# Fitting a minibinder to a Comamonas tail assembly chaperone

The starting design is a 73-residue minibinder that lays a loop and its neighbouring helices against a largely helical surface of the target, a tail assembly chaperone from an unclassified Comamonas.

Starting design: GMDKERFKEAIEKLKEFRDKGDEEAFDEFVEIMKELAEDDPEMDPYLRFVAENPFAFYHVVKLLVKVLELELN

Target: MAIKLGNRPETFAQRTVTFPMPDGTTGKIKYKGVYRTRTDFGEMLDQMNADKEDGPAVDEKTRWEQLFSQGSESNGRFLVAAIKTWDAEIELDVESLTQFSDELPGGAAALLEDYRQICLNGRLGN

Backbone model:
């Protein structure tokens, strides 16, 4: 079998992530991530950070609410760009994935970490 | 209590990621925060959530740094 360059599939192979659910069970999602090389991934991150507003200064009284709210939106935008298809019954749009990230932050974190590892390090093991 | 010198180190690694895009620095932040959470069973629950789910904040690092600096005292 010869190794060849220039093969740019639409997606990486299917992956499975697991994460804790609020009811104590294990959540499980199968997804296919958008194929990105390490350079493509860097460009994706640069585009996501272009024109990004940091918002007002941190308010000590609401700092955690600010962090979690802005984190959920940013995760939603990331996941829309990263996921081509998945088996969750949730639409792949920014509003839906922001809600997903807010309600199931462990799931958002697991997907983000898994996709990052594939893009940066080529690690496809479970 | 929490080891404040180690926590400062975690924040400095996170700043390296913020300023330079150093992915290895982010990985070091993750490992230090995990260590801090394991060593402090009475850690503030919101801070513990960050330590256990650091990738949930991967894209809001500027805000995360500000919040963590407030926790340092």
């Amino acid at each position: 079998m010869a190794i060849k360059l220039g093969n740019r599939p639409e997606t990486f192979a299917q992956r499975t992530v697991t994460f804790p659910m609020p009811d104590g069970t294990t959540g499980k999602i199968k997804y296919k991530g958008v194929y990105r090389t390490r350079t493509d991934f860097g460009e994706m991150l640069d585009q996501m950070n272009a024109d990004k507003e940091d918002g007002p200064a941190v308010d000590e009284k609401t700092r955690w609410e600010q962090l979690f709210s802005q984190g959920s939106e940013s995760n939603g935008r990331f996941l829309v760009a990263a996921i081509k298809t998945w088996d969750a019954e949730i639409e792949l749009d920014v509003e839906s994935l922001t809600q997903f990230s807010d309600e199931l932050p462990g799931g958002a974190a697991a997907l983000l970490e898994d996709y990052r590892q594939i893009c940066l390090n080529g690690r496809l093991g479970n | 209590g929490m080891d404040k010198e180690r926590f400062k180190e975690a924040i400095e690694k996170l700043k390296e990621f913020r300023d330079k895009g150093d992915e290895e620095a982010f990985d070091e932040f993750v490992e230090i925060m995990k260590e801090l959470a394991e060593d402090d069973p009475e850690m503030d629950p919101y801070l513990r959530f960050v330590a256990e789910n650091p990738f949930a904040f991967y894209h809001v690092v500027k805000l995360l740094v500000k919040v963590l600096e407030l926790e340092l005292n």

Binder residues 55–60 form the central contact loop. Helix 2 meets target Arg116, while helices 3 and 4 gather around target Trp64.

All structures and binding effects here come from computation, not experiment. Each variant is built on and compared with the reference, the best design so far. Replaced residues are the binder's, and the partners they touch are the target's.

## 1. p.Ala56Gln, p.His59Tyr, p.Lys62Asn

Ala56's backbone hydrogen-bonds to Asn75, His59 touches Met48 and Phe78, and Lys62 meets Asp54. Is this variant better, worse or equivalent?

Worse, by prediction. The binder shifts, with Gln56 bonding to Asn49 and Tyr59 to Arg77. Helix 2 loses bonds to target Arg116, a plausible cost.

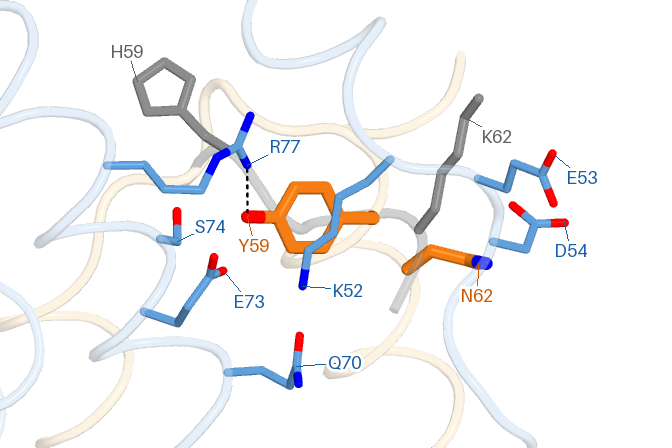
p.His59Tyr and p.Lys62Asn (old gray, new orange) near target Asp54 and Arg77 (blue), with the old binder overlaid on the new pose. Here and below, any dashes link polar atoms that lie close in one sampled model; a bond that most other predictions lack is treated as absent in the text.

## 2. p.Leu47Val, p.Phe55Met, p.Ala56Glu

Leu47 grazes Trp64, Phe55 covers Ala109, Glu113 and Arg116, and Ala56 bonds to Asn75. Does binding improve?

No, it is predicted to weaken. Val47 settles against Trp64 and Glu56 reaches Pro105, but Met55 trades Arg116 for Leu112, perhaps a poor exchange.

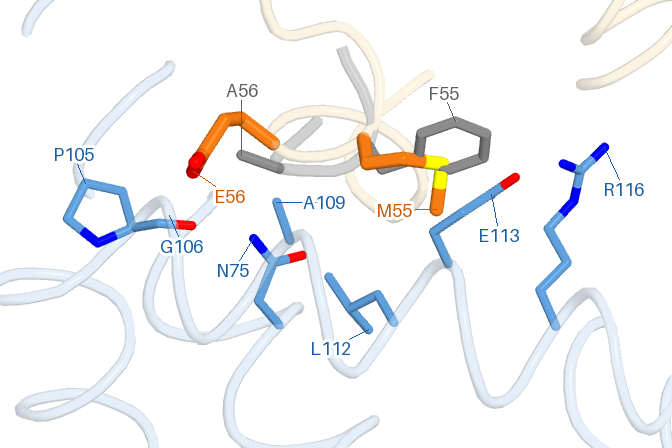
p.Phe55Met and p.Ala56Glu near target Pro105, Leu112 and Arg116.

## 3. p.Glu23Gln, p.Tyr46Glu, p.Val67Ile

Glu23 forms a salt bridge with Arg116, Tyr46 touches Trp64 and Phe68, and Val67 meets Arg63, Trp64 and Leu67. Is this a gain or a loss?

A predicted gain, and all three enter the reference. Gln23 substitutes a hydrogen bond for the salt bridge, while the others keep their partners. Isoleucine's extra carbon may improve packing, though its effect is not isolated.

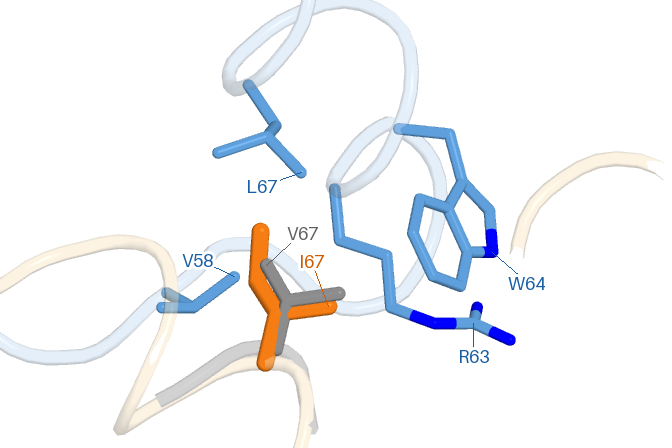
p.Val67Ile beside target Arg63, Trp64 and Leu67.

## 4. p.Phe26Glu, p.Tyr58Met

Phe26 hardly reaches Arg116, whereas Tyr58 bonds to it and lies against Leu45 and Leu112. Better binder, worse or equivalent?

Worse, as modelled. Glu26 pairs with Arg116, but Met58 nearly loses contact and binder Gln23 disengages. A new salt bridge apparently cannot repay those losses.

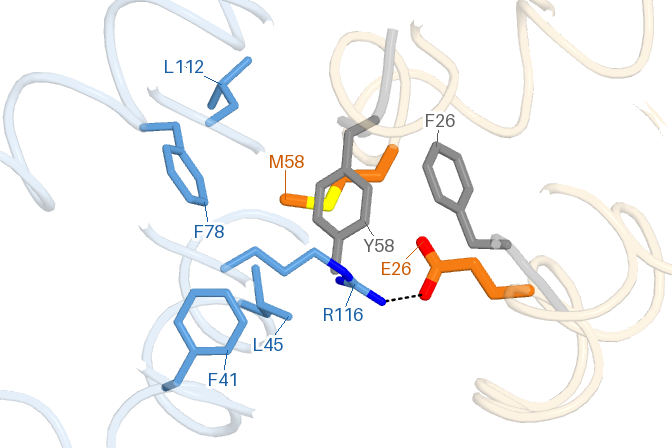
p.Tyr58Met and p.Phe26Glu near target Leu45, Leu112 and Arg116.

## 5. p.Ala56Glu

Ala56 holds Asn75 through its backbone. Does glutamate bind better here?

No, predicted binding is worse. Glu56 keeps that bond and adds another to Asn75, so the contacts leave this unexplained. Partly burying a charge may be costly.

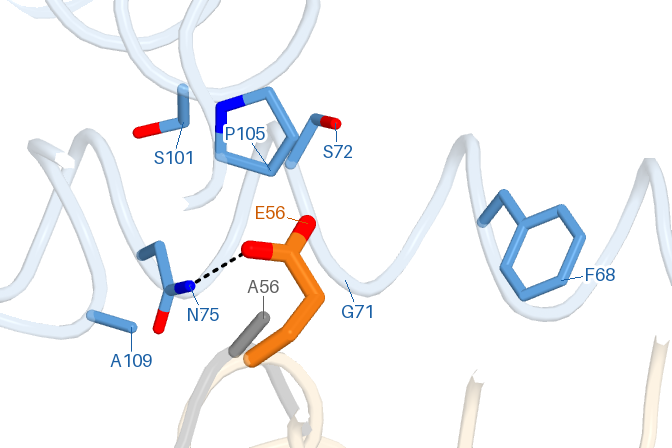
p.Ala56Glu near target Asn75 and Pro105.

## 6. p.Phe55Tyr, p.Ile67Val

Phe55 covers Ala109, Leu112, Glu113 and Arg116, and Ile67 meets Arg63, Trp64 and Leu67. Would you expect a gain or a loss?

A computed loss. Tyr55 hydrogen-bonds to Arg116 but leaves Leu112, while the smaller Val67 keeps the same partners. Either could loosen the packing.

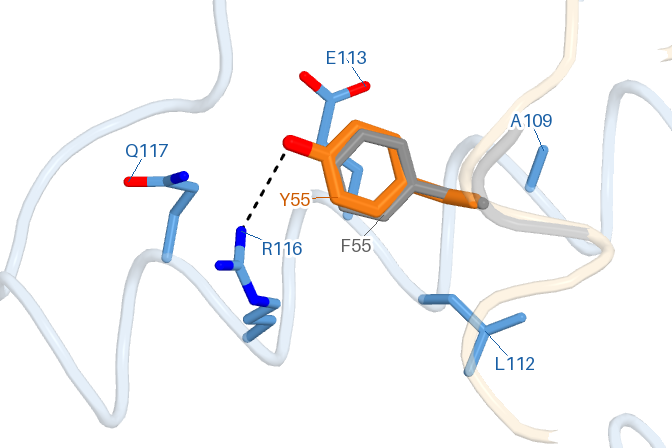
p.Phe55Tyr beside target Leu112 and Arg116.

## 7. p.Phe26Tyr, p.Leu63Trp, p.Leu70Val

Phe26 grazes Arg116, Leu63 lies along Gln66, Leu67 and Gln70, and Leu70 touches Glu60. Is the result better, worse or equivalent?

Worse, by prediction. Tyr26 and Val70 make little contact. Trp63 spreads onto Gly55, Pro56 and Val58, and its bulk may explain why binder Lys66 loses its bond to Pro56.

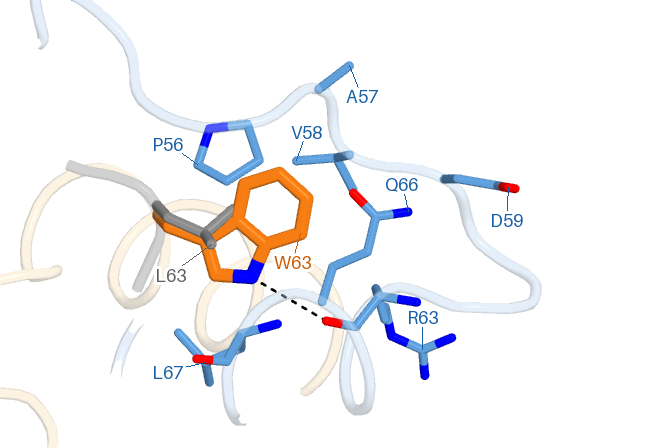
p.Leu63Trp near target Pro56, Val58 and Gln66.

## 8. p.Asn53Leu, p.Phe57Arg

Asn53 skims Gly106, and Phe57 rests on Leu67 and Phe68. Do these replacements help?

No, modelled binding weakens. Leu53 finds no lasting partner. In a shifted pose, Arg57 pairs with Asp51 but nears the like-charged Arg77, and binder Gln23 releases Arg116. The hydrophobic patch probably suits phenylalanine better than a charge.

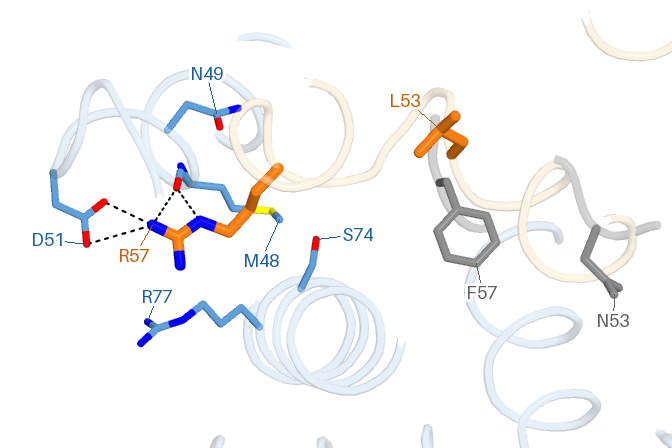
p.Phe57Arg and p.Asn53Leu with target Asp51 and Arg77, the old binder overlaid on the new pose.

## 9. p.Gln23Glu, p.Phe49Glu

Gln23 bonds to Arg116 and touches Leu120, while Phe49 contacts Phe68 and Pro105. Gain or loss, in your view?

A predicted gain, so both join the reference. Glu23 restores the salt bridge to Arg116, and Glu49 keeps only Phe68. The charge pairing may outweigh binder Tyr58 losing its Leu45 contact and Arg116 hydrogen bond, but either replacement could be responsible.

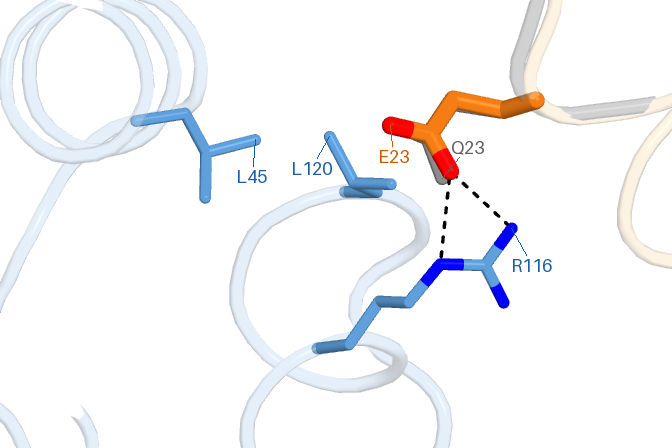
p.Gln23Glu beside target Arg116 and Leu120.

## 10. p.Asp27Trp, p.Leu47Val

Asp27 forms a salt bridge with Arg116, and Leu47 now rests on Trp64. Better, worse or equivalent?

Far worse, as computed. Val47 retains Trp64, but Trp27 only brushes the target, and binder Glu23 and Phe55 lose interactions with Arg116. Disrupting this cluster is the likely cause.

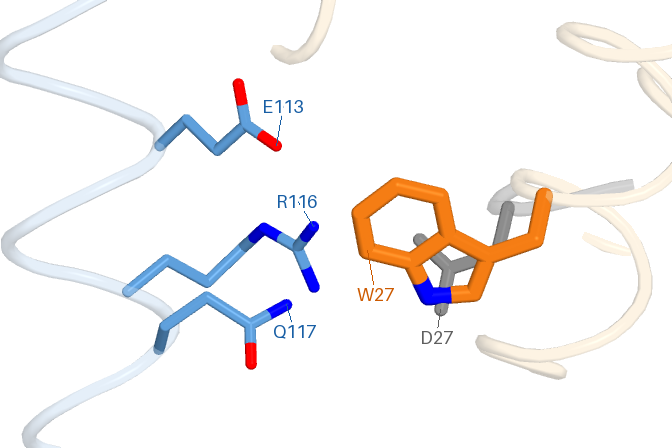
p.Asp27Trp near target Glu113, Arg116 and Gln117.

## 11. p.Glu46Tyr, p.Phe55Tyr

Glu46 touches Trp64 and Phe68, and Phe55 covers the patch from Ala109 to Arg116. Do tyrosines bind better?

No, the prediction is far worse. Both keep their partners, and binder Tyr55 and Tyr58 even gain hydrogen bonds to Arg116. The contacts do not explain the drop.

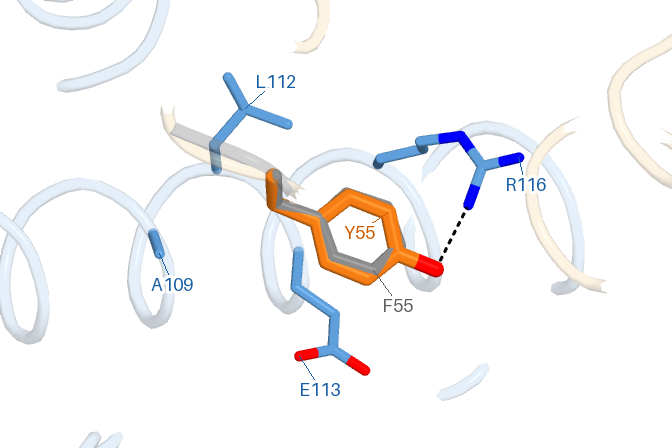
p.Phe55Tyr among target Ala109, Leu112, Glu113 and Arg116.

## 12. p.Tyr58Asp, p.Leu64Lys, p.Lys66Leu

Tyr58 contacts Leu112 and Arg116, Leu64 meets Leu67, and Lys66 bonds to the backbone of Gly55 and Pro56. Would you call this a gain or a loss?

A large predicted loss. The variant cannot be placed reliably, so its contacts are unknown. Putting charges at hydrophobic packing positions is a plausible cause.

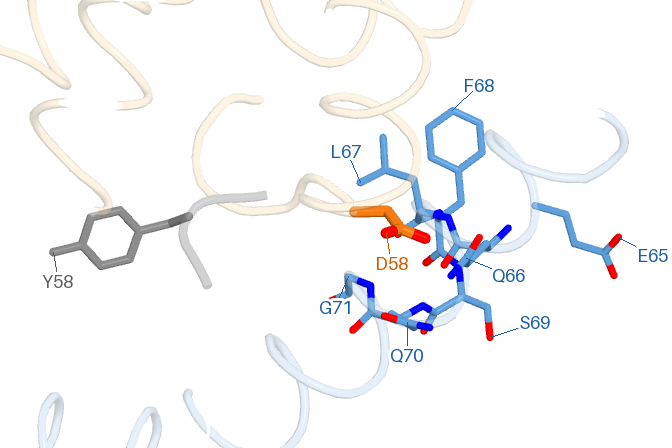
p.Tyr58Asp with target Leu67, Phe68 and Gln70, the variant overlaid on the earlier pose.

## 13. p.Phe55Tyr, p.Lys62Gly

Phe55 lies on the patch from Ala109 to Arg116, and Lys62 touches target Gly55. Is this better, worse or equivalent?

Worse, as modelled. Tyr55 keeps the same partners, while Gly62 has no stable contact. Glycine may also destabilize helix 4, though tyrosine could share the blame.

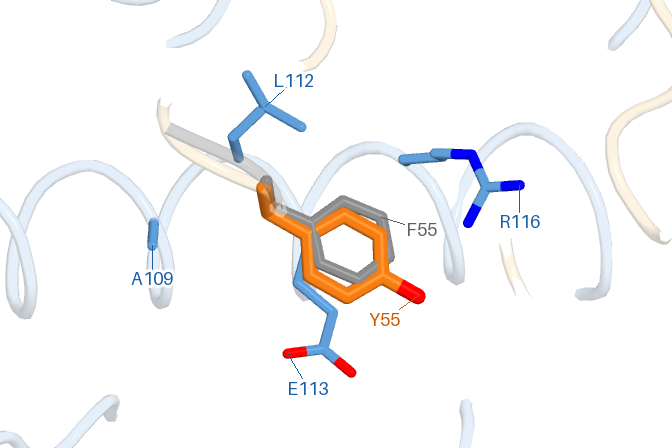
p.Phe55Tyr near target Ala109 and Arg116.

## 14. p.Lys66Gln, p.Glu71Ser

Lys66 bonds to the target loop's backbone and touches Val58. Glu71 pairs with Arg63 and meets Trp64. Does removing their charges help?

No, predicted binding falls. Gln66 retains only Val58, and Ser71 scarcely reaches its partners. Both positions may need length as well as charge.

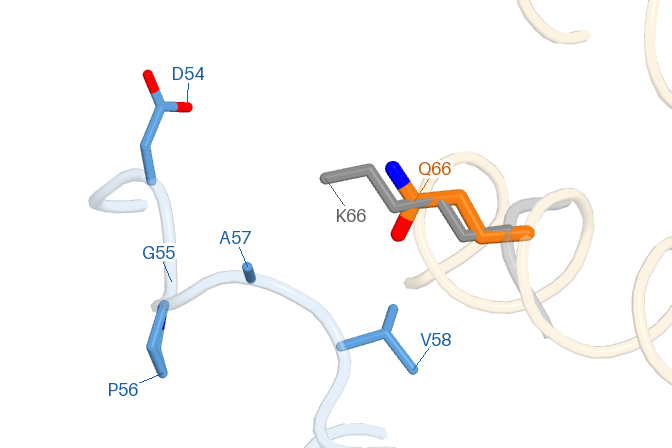
p.Lys66Gln beside target Gly55, Pro56 and Val58.

## 15. p.Phe55Leu

Phe55 spans Ala109, Leu112, Glu113 and Arg116. Is leucine a gain or a loss?

A computed loss. Leu55 reaches only Ala109 and Glu113, suggesting that this patch needs the ring's breadth as well as its hydrophobicity.

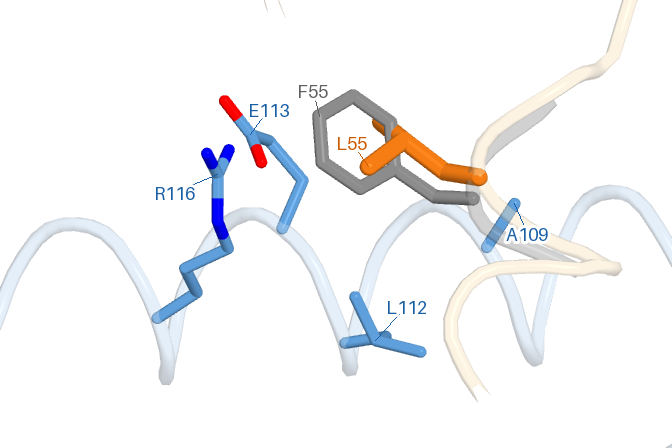
p.Phe55Leu with target Ala109, Leu112, Glu113 and Arg116.

## 16. p.Lys62Gln

Lys62 rests against target Gly55. Is glutamine better, worse or equivalent?

Worse, by prediction, although Gln62 adds a hydrogen bond to Gly55's backbone. A positive charge may better suit the nearby target Glu53 and Asp54.

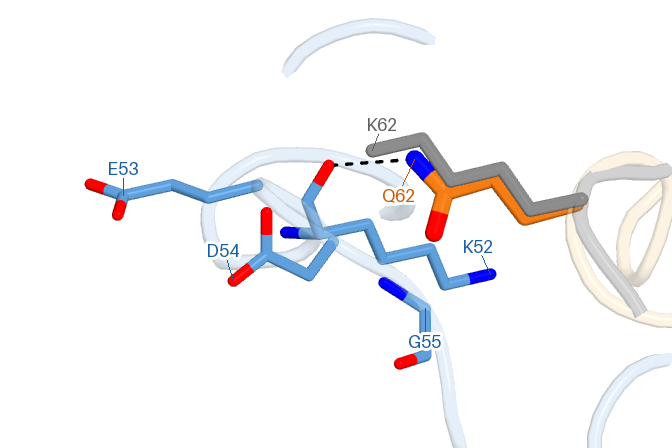
p.Lys62Gln near target Glu53, Asp54 and Gly55.

## 17. p.His59Leu

His59 sits against Met48 and Phe78. Does leucine bind better?

Yes, predicted binding is far better, and the replacement is kept. Leu59 contacts Ser74 and Phe78, and binder Tyr58 regains Leu45. This largely hydrophobic site probably prefers leucine to a polar ring.

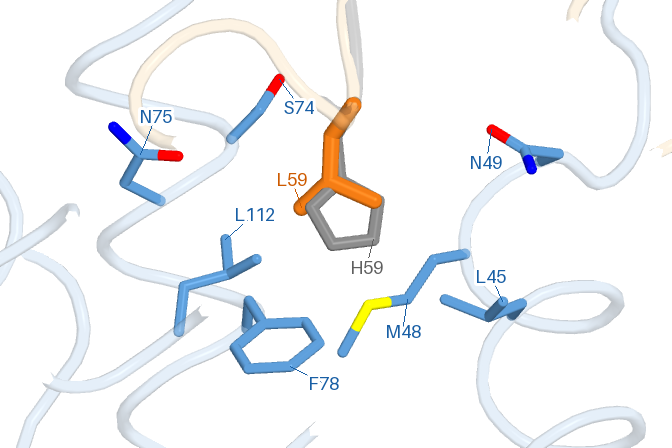
p.His59Leu near target Met48, Ser74 and Phe78.

## What this target wants

Variant 17 is the best overall, with a confidently modelled interface and far better predicted binding than the start. It carries p.Tyr46Glu, p.Phe49Glu, p.His59Leu and p.Val67Ile.

Final design: GMDKERFKEAIEKLKEFRDKGDEEAFDEFVEIMKELAEDDPEMDPELREVAENPFAFYLVVKLLVKILELELN

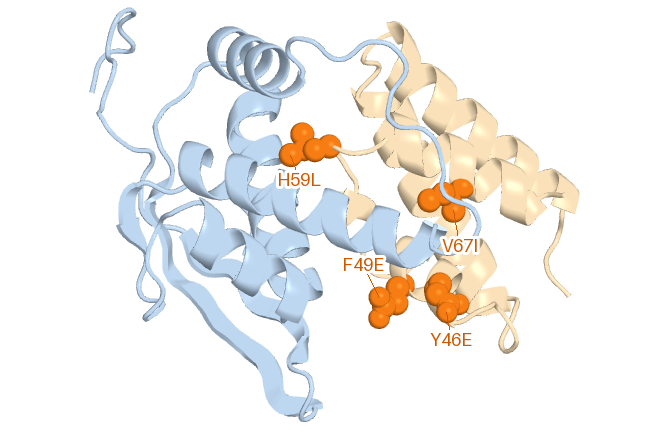
The final complex, with the target pale blue, the binder pale orange and side chains changed from the start as orange spheres.

The predictions favor a largely hydrophobic binder loop: Phe55 across target Ala109 and Arg116, small Ala56 beside target Asn75, Phe57 on target Leu67 and Phe68, Tyr58 on target Leu112, and Leu59 on target Phe78. Single replacements support the choices at 55, 56 and 59.

Around that loop, they favor complementary charges: binder Glu23 and Asp27 at target Arg116, binder Glu71 at target Arg63, and lysines at 62 and 66 along the target's acidic loop. Binder Glu46, Glu49 and Ile67 belong to improving combinations, though their separate contributions are unknown.

They disfavor charges at binder positions 56–58 and variants that loosen the cluster around target Arg116. An extra hydrogen bond alone is a poor reason to give up a fitting ring or a well-placed charge.